Mutations in a minibinder against a bacterial PhoU domain-containing protein

The binder covers a largely helical face of a bacterial PhoU domain-containing protein, where hydrophobic side chains lie among charged ones, and extends onto an adjoining loop. All structures and binding effects described here come from computation, and none has been measured.

Target sequence: MKAQYEERMQADLNEVRRKFQKVAVLVEDQVRDTVQALIGWDKDLANKVILGDRQVNRRIKQIDYLCHAFIIRHAPSAGHLRFASAVLRLNVALERIGDYAGTIGREVLQLTVPPRKVSLVISK

The starting design, a 91-residue minibinder that meets the target through two helices and their connecting loop: MDEREREREERERELAELLLKIARLALPLLKGIRALIRRGDEPDEAEVERLIRRLADALDLFDAVIAALRNGEDQADQYEKLEDLAREISQ

Predicted starting complex, target first:
Amino acid sequence: MKAQYEERMQADLNEVRRKFQKVAVLVEDQVRDTVQALIGWDKDLANKVILGDRQVNRRIKQIDYLCHAFIIRHAPSAGHLRFASAVLRLNVALERIGDYAGTIGREVLQLTVPPRKVSLVISK
Amino acid sequence: MDEREREREERERELAELLLKIARLALPLLKGIRALIRRGDEPDEAEVERLIRRLADALDLFDAVIAALRNGEDQADQYEKLEDLAREISQ
């Protein structure tokens, strides 16, 4: 009985961790792509980033649901509760970063000149 | 080209360079978040709070720069906040 309970709790935690890892990588890619779109004035890449924001937002909602379900289902120990809480708080940050990557992508579409000096030192 | 057009284009370049600098500061923080959650089941709360705070500061600067881009406003206060954040992140 104790072993079955622990196995199920750990499986649910690992699912949250796995999904969080995937969305975190996706957000990193979105930021990297929006940086590259800005540097190169690459409007096709900017459009890709804008479209990808929807996938980020959908995955964030899935993780949010899984964290709340984990807490309700297992009434976890303080350590595992802190894990779920940390994921929920970091999810908010990830969602905001993804939103900004998409917004920067939209601004690339509005630029009237290439930011050629972006690849150089910004300071004088 | 006239003087007004040249000034607008220079402003666009300066704002784009600020967005790039802010985005480059965000990437290490994102990698830190991913590593923190991958490391284990009990992430250090102080480290979580620190990362969230640094990201929130950077994101507030994103908002200000993007607003300046859309409205053509010069956001001198946003430059100062960016410099402060860059110093903190470099520590």
């Amino acid at each position: 009985m104790k072993a079955q309970y622990e196995e199920r709790m750990q499986a649910d935690l690992n699912e949250v961790r796995r999904k969080f890892q995937k969305v975190a990588v996706l957000v990193e890619d979105q930021v990297r792509d929006t940086v590259q779109a800005l540097i190169g004035w690459d409007k096709d890449l900017a459009n890709k980033v804008i479209l990808g924001d929807r996938q980020v937002n959908r995955r964030i909602k899935q993780i949010d649901y899984l964290c709340h379900a984990f807490i309700i289902r297992h009434a976890p120990s303080a350590g595992h509760l802190r894990f779920a809480s940390a994921v929920l708080r970091l999810n908010v940050a990830l969602e905001r970063i993804g939103d900004y990557a998409g917004t920067i992508g939209r601004e690339v579409l509005q630029l009237t000149v290439p930011p050629r000096k972006v690849s150089l030192v910004i300071s004088k | 080209m006239d003087e007004r057009e040249r000034e607008r284009e220079e402003r666009e370049r300066e704002l784009a360079e600020l967005l790039l600098k802010i985005a480059r500061l965000a990437l290490p923080l994102l990698k830190g978040i991913r590593a923190l959650i991958r490391r284990g089941d009990e992430p250090d709360e102080a480290e979580v709070e620190r990362l969230i705070r640094r990201l929130a500061d950077a994101l507030d600067l994103f908002d200000a720069v993007i607003a300046a881009l859309r409205n053509g406003e010069d956001q001198a206060d946003q430059y100062e906040k960016l410099e402060d954040l860059a110093r903190e992140i470099s520590q």

Each step mutates the running best, initially the starting design. Mutated positions always belong to the binder.

Predicted binding strength for the Arg24Glu variant, altered in the first helix, is higher than for the running best. Arg24 only grazes target Ile39, and the glutamate has no lasting contact, so the contacts do not explain the gain. Glu24 is carried forward.

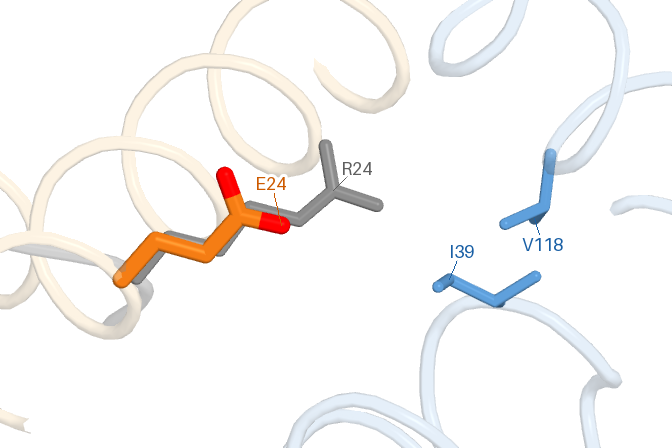
Arg24Glu near target Ile39 and Val118, with the old side chain in gray, the new one in orange and target residues in blue. The close-ups each come from a single predicted structure, whose polar contacts are dashed; the text goes by what most predictions agree on, which may be fewer bonds.

Taken on its own, Asp41Glu in the connecting loop appears to disfavor binding in the model. Asp41 forms a salt bridge with target Arg17 and rests against Leu13 and His80, whereas the longer glutamate merely brushes target Phe83. Losing that anchorage probably accounts for the decline in this setting, and Asp41 stays.

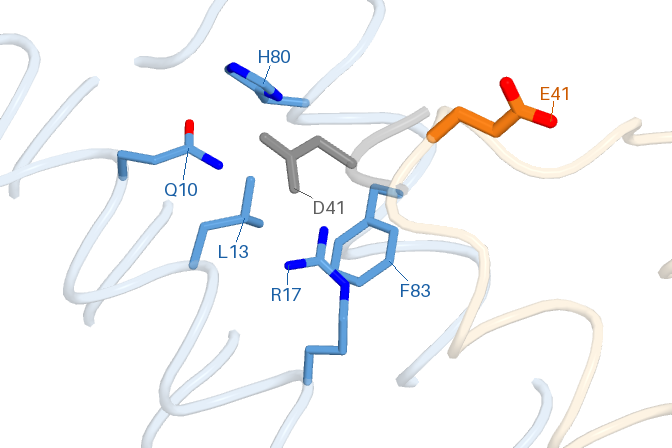
Asp41Glu with target Leu13, Arg17, His80 and Phe83.

The Leu27Met variant's modelled grip on the target is no tighter or looser than before. Both side chains lie against target Glu28 and Val31 from the first helix. The flexible methionine also reaches target Ile122, to no evident benefit, and is not adopted.

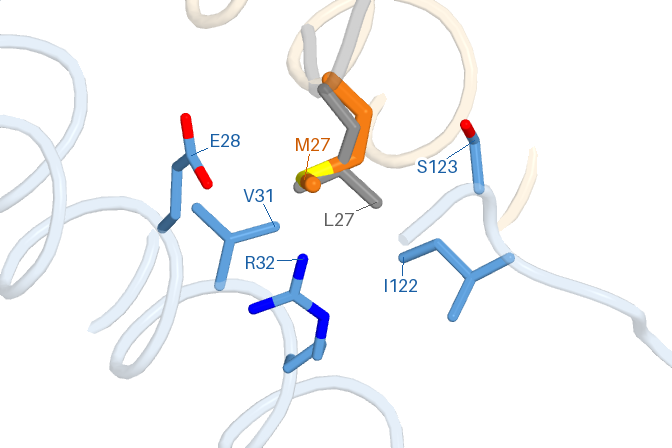
Leu27Met with target Glu28, Val31 and Ile122.

Glu49Asn in the second helix, compared with the running best, is predicted to preserve affinity for the target. A salt bridge to target Arg89 becomes a hydrogen bond, suggesting that a neutral polar partner suffices here. The running best is unchanged.

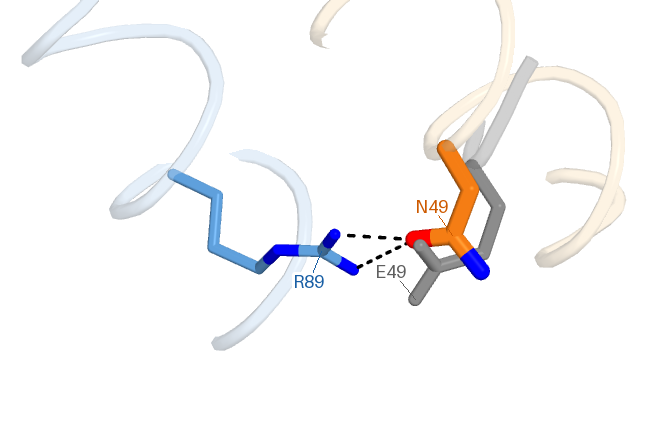
Glu49Asn with target Arg89.

Swapped together into the running best, Arg34Met, Glu45Ser and Phe62His impair predicted binding. In the first helix, Met34 still lies against target Ala24 and Val25, but the salt bridge to Glu28 and a backbone hydrogen bond to Gln21 disappear. In the second, Ser45 gives up a salt bridge to target Arg89, and His62 keeps target Tyr100 but loses Ile104. Any of these losses could contribute, and the set is discarded.

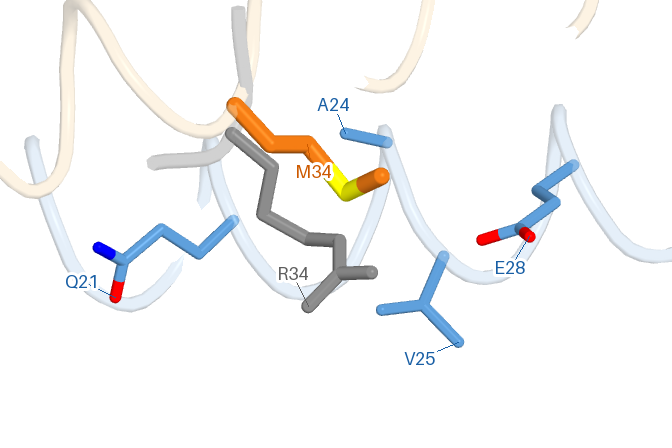
Arg34Met with target Gln21, Ala24, Val25 and Glu28.

The binder bearing Leu59Phe is expected to engage the target more tightly than the running best does. Phenylalanine keeps this second-helix position's contacts with target Arg96, Ile97 and Tyr100, including a backbone hydrogen bond to Tyr100, and adds Ala93. The larger ring plausibly fills this patch more completely, although contacts also shift elsewhere, with binder Ile33 reaching target Leu94. Phe59 is carried forward.

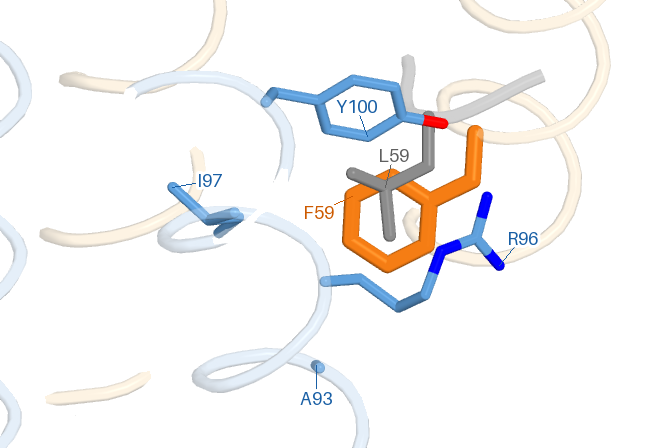
Leu59Phe with target Ala93, Arg96, Ile97 and Tyr100.

Computed binding strength for the variant combining Ile33Met, Arg38Glu and Asp41Gly seems level with the running best. In the first helix, Met33 adds target Ala93 to the existing contacts with Phe20, Leu90 and Leu94, while position 38 trades a backbone hydrogen bond to target Arg17 for a hydrogen bond to Gln21. Asp41 by now only skims target Arg17, so glycine may have little to lose. None is kept.

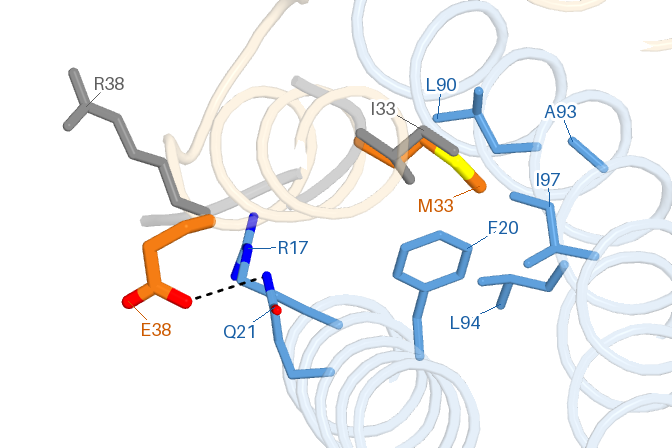
Ile33Met and Arg38Glu with target Arg17, Phe20, Gln21, Leu90, Ala93 and Leu94.

Taken together, Glu9Arg, Arg34Lys and Leu55Phe appear to disfavor modelled binding. Arg9, early in the first helix, still rests on target Val113, and Phe55 in the second adds target Ile97 to Ala93. Lys34 preserves the salt bridge to target Glu28 but loses Ala24 and the backbone hydrogen bond to Gln21. Charge alone may therefore not replace arginine, though the other mutations could be responsible. The set is dropped.

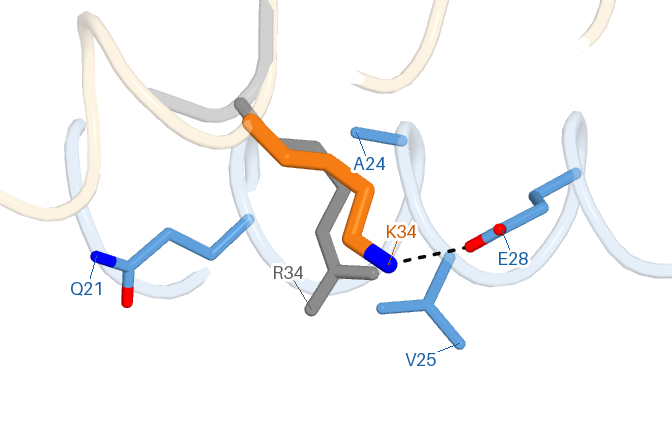
Arg34Lys with target Gln21, Ala24 and Glu28.

The Arg70Glu variant's predicted grip is about as firm as before. Reversing this charge late in the second helix removes a salt bridge to target Glu107 and leaves no persistent contact. The pair presumably contributes little, as is common for exposed salt bridges. Arg70 stays.

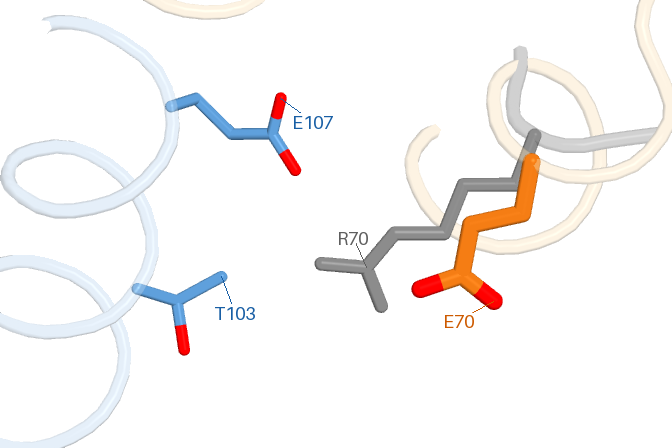
Arg70Glu with target Thr103 and Glu107.

Ile37Val, near the end of the first helix, is predicted to leave affinity essentially unchanged. The smaller valine holds on to target Phe20 and Phe83 but loses Leu90 and a backbone hydrogen bond to Gln21. Contact with the aromatic rings may be what matters most. Ile37 is retained.

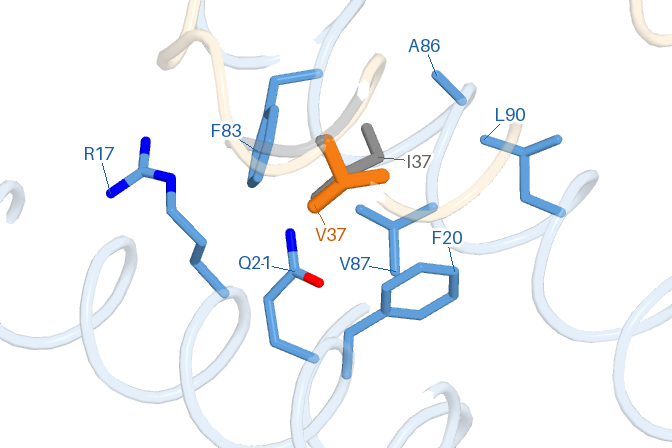
Ile37Val with target Phe20, Gln21, Phe83 and Leu90.

Swapped alone into the running best, Ile33Met does not appreciably alter computed binding. Methionine again adds target Ala93 to Phe20, Leu90 and Leu94. This hydrophobic patch seems to accept either a branched or a straight side chain, and Ile33 stays.

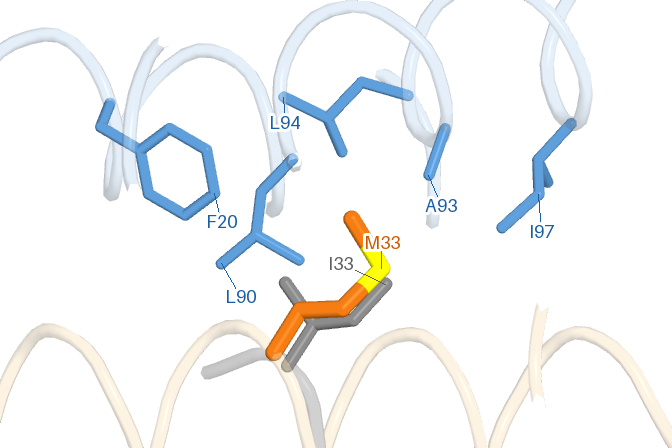
Ile33Met with target Phe20, Leu90, Ala93 and Leu94.

The binder bearing Ala26Ser, Asp41Glu and Pro43Ala is predicted to engage the target more tightly than the running best does. Ser26 in the first helix touches target Val31 as alanine did, and Ala43 in the loop gives up proline's contact with target Phe83. Where Asp41 only skimmed target Arg17, Glu41 lies against Gly79, His80 and Phe83 and hydrogen-bonds to both the backbone and side chain of His80.

Asp41Glu alone lowered predicted binding earlier, when the aspartate still had a salt bridge to lose. Removing proline may also free the loop to position the glutamate, but no variant separates these mutations in this background. All three are carried forward.

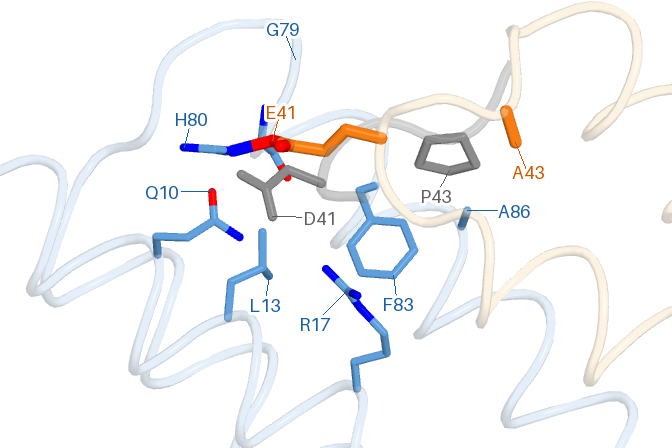
Asp41Glu and Pro43Ala with target Arg17, Gly79, His80 and Phe83.

Modelled binding strength for the variant with Arg13His, Leu30Ile and Ile52Tyr seems on a par with the running best. In the first helix, His13 settles against the target loop at Pro114 to Arg116, and Ile30 adds target Ala24 to Val27, Glu28 and Ile97. In the second, Tyr52 keeps target Arg89 but loses Leu90. Gains and losses may cancel, and none is adopted.

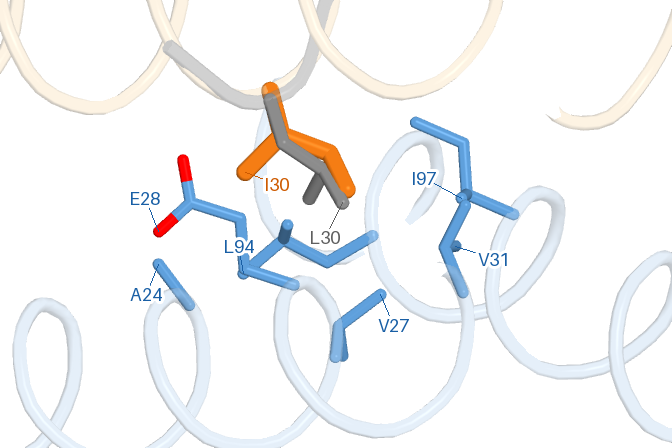
Leu30Ile with target Ala24, Val27, Glu28 and Ile97.

Taken on its own in the updated running best, Ile37Val appears neutral for predicted binding. Valine keeps target Arg17, Phe20 and Phe83 while giving up Gln21, Val87 and Leu90, again pointing to the aromatic contacts as the likely essentials. Ile37 stays.

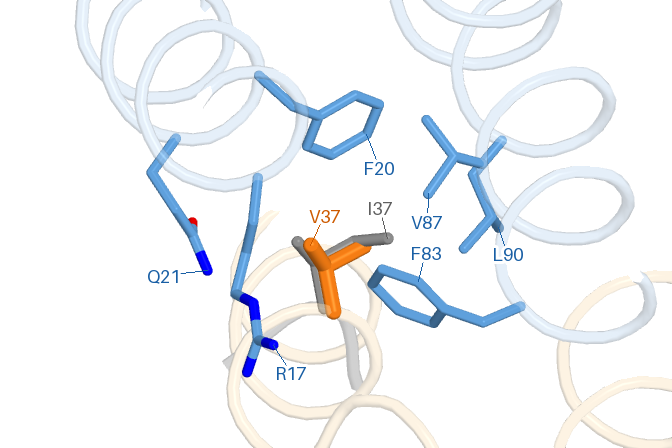
Ile37Val with target Arg17, Phe20, Phe83, Val87 and Leu90.

The Arg13His variant's computed grip is neither tighter nor looser than before. Arg13 only grazes target Val113 and Pro114, whereas histidine lies against Pro115 and Arg116 and hydrogen-bonds to Arg116 and the Pro114 backbone. Binder Ala16 meanwhile loses target Pro115, which may offset the gain. Arg13 is retained.

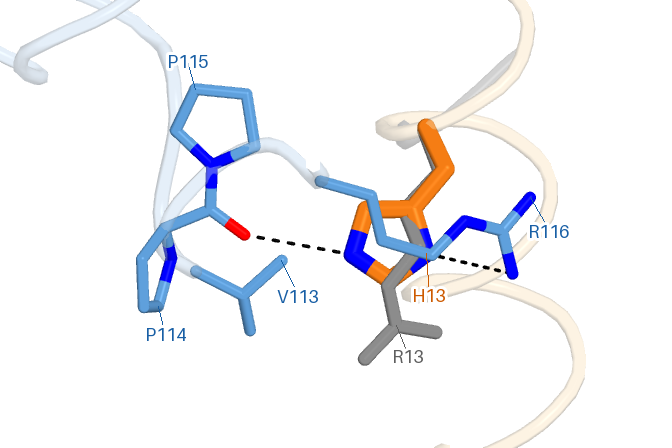
Arg13His with target Val113, Pro114, Pro115 and Arg116.

Glu10Leu, Arg34Leu and Asp63Glu together are predicted to reduce affinity sharply. Leu10, early in the first helix, loses a salt bridge to target Arg116. Leu34 touches target Gln21 and Ala24 but forfeits the Glu28 salt bridge and the backbone hydrogen bond to Gln21. Glu63 in the second helix preserves the bonds to target Arg96 and Tyr100, so the leucines, which leave target charges without these partners, are the likelier causes. The set is discarded.

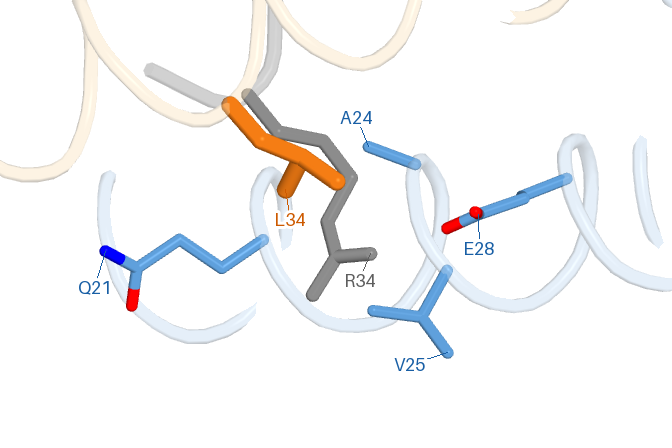
Arg34Leu with target Gln21, Ala24 and Glu28.

The best design overall carries Arg24Glu, Ala26Ser, Asp41Glu, Pro43Ala and Leu59Phe. It is predicted to bind far better than the starting design, with a confidently modelled interface.

Final sequence: MDEREREREERERELAELLLKIAELSLPLLKGIRALIRRGEEADEAEVERLIRRLADAFDLFDAVIAALRNGEDQADQYEKLEDLAREISQ

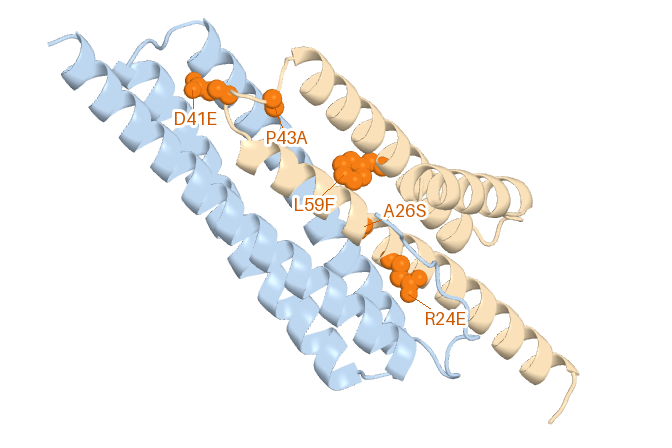
The final complex, with the target in pale blue, the binder in pale orange and side chains that differ from the start as orange spheres.

For this target, the predictions favor a hydrophobic center bordered by polar partners. Binder positions 30, 33 and 37 carry aliphatic side chains over target Val27, Phe20, Phe83 and Leu90, and position 59 does better with phenylalanine than leucine against target Ala93, Arg96, Ile97 and Tyr100. Extra reach at positions 13, 27 and 33 brings no predicted benefit.

At the border, the favored design places Arg34 against target Glu28, Glu10 against target Arg116 and Asp63 against target Arg96 and Tyr100. Glu41 is favored against target His80 in the company of Ser26 and Ala43, and glutamate is preferred to arginine at position 24 despite making no lasting contact. The salt bridges from positions 49 and 70 each appear dispensable. The predictions argue against trading a well-anchored Asp41 for glutamate alone, and against replacing Arg34: every variant lacking it has weaker modelled binding, although each also carries other mutations.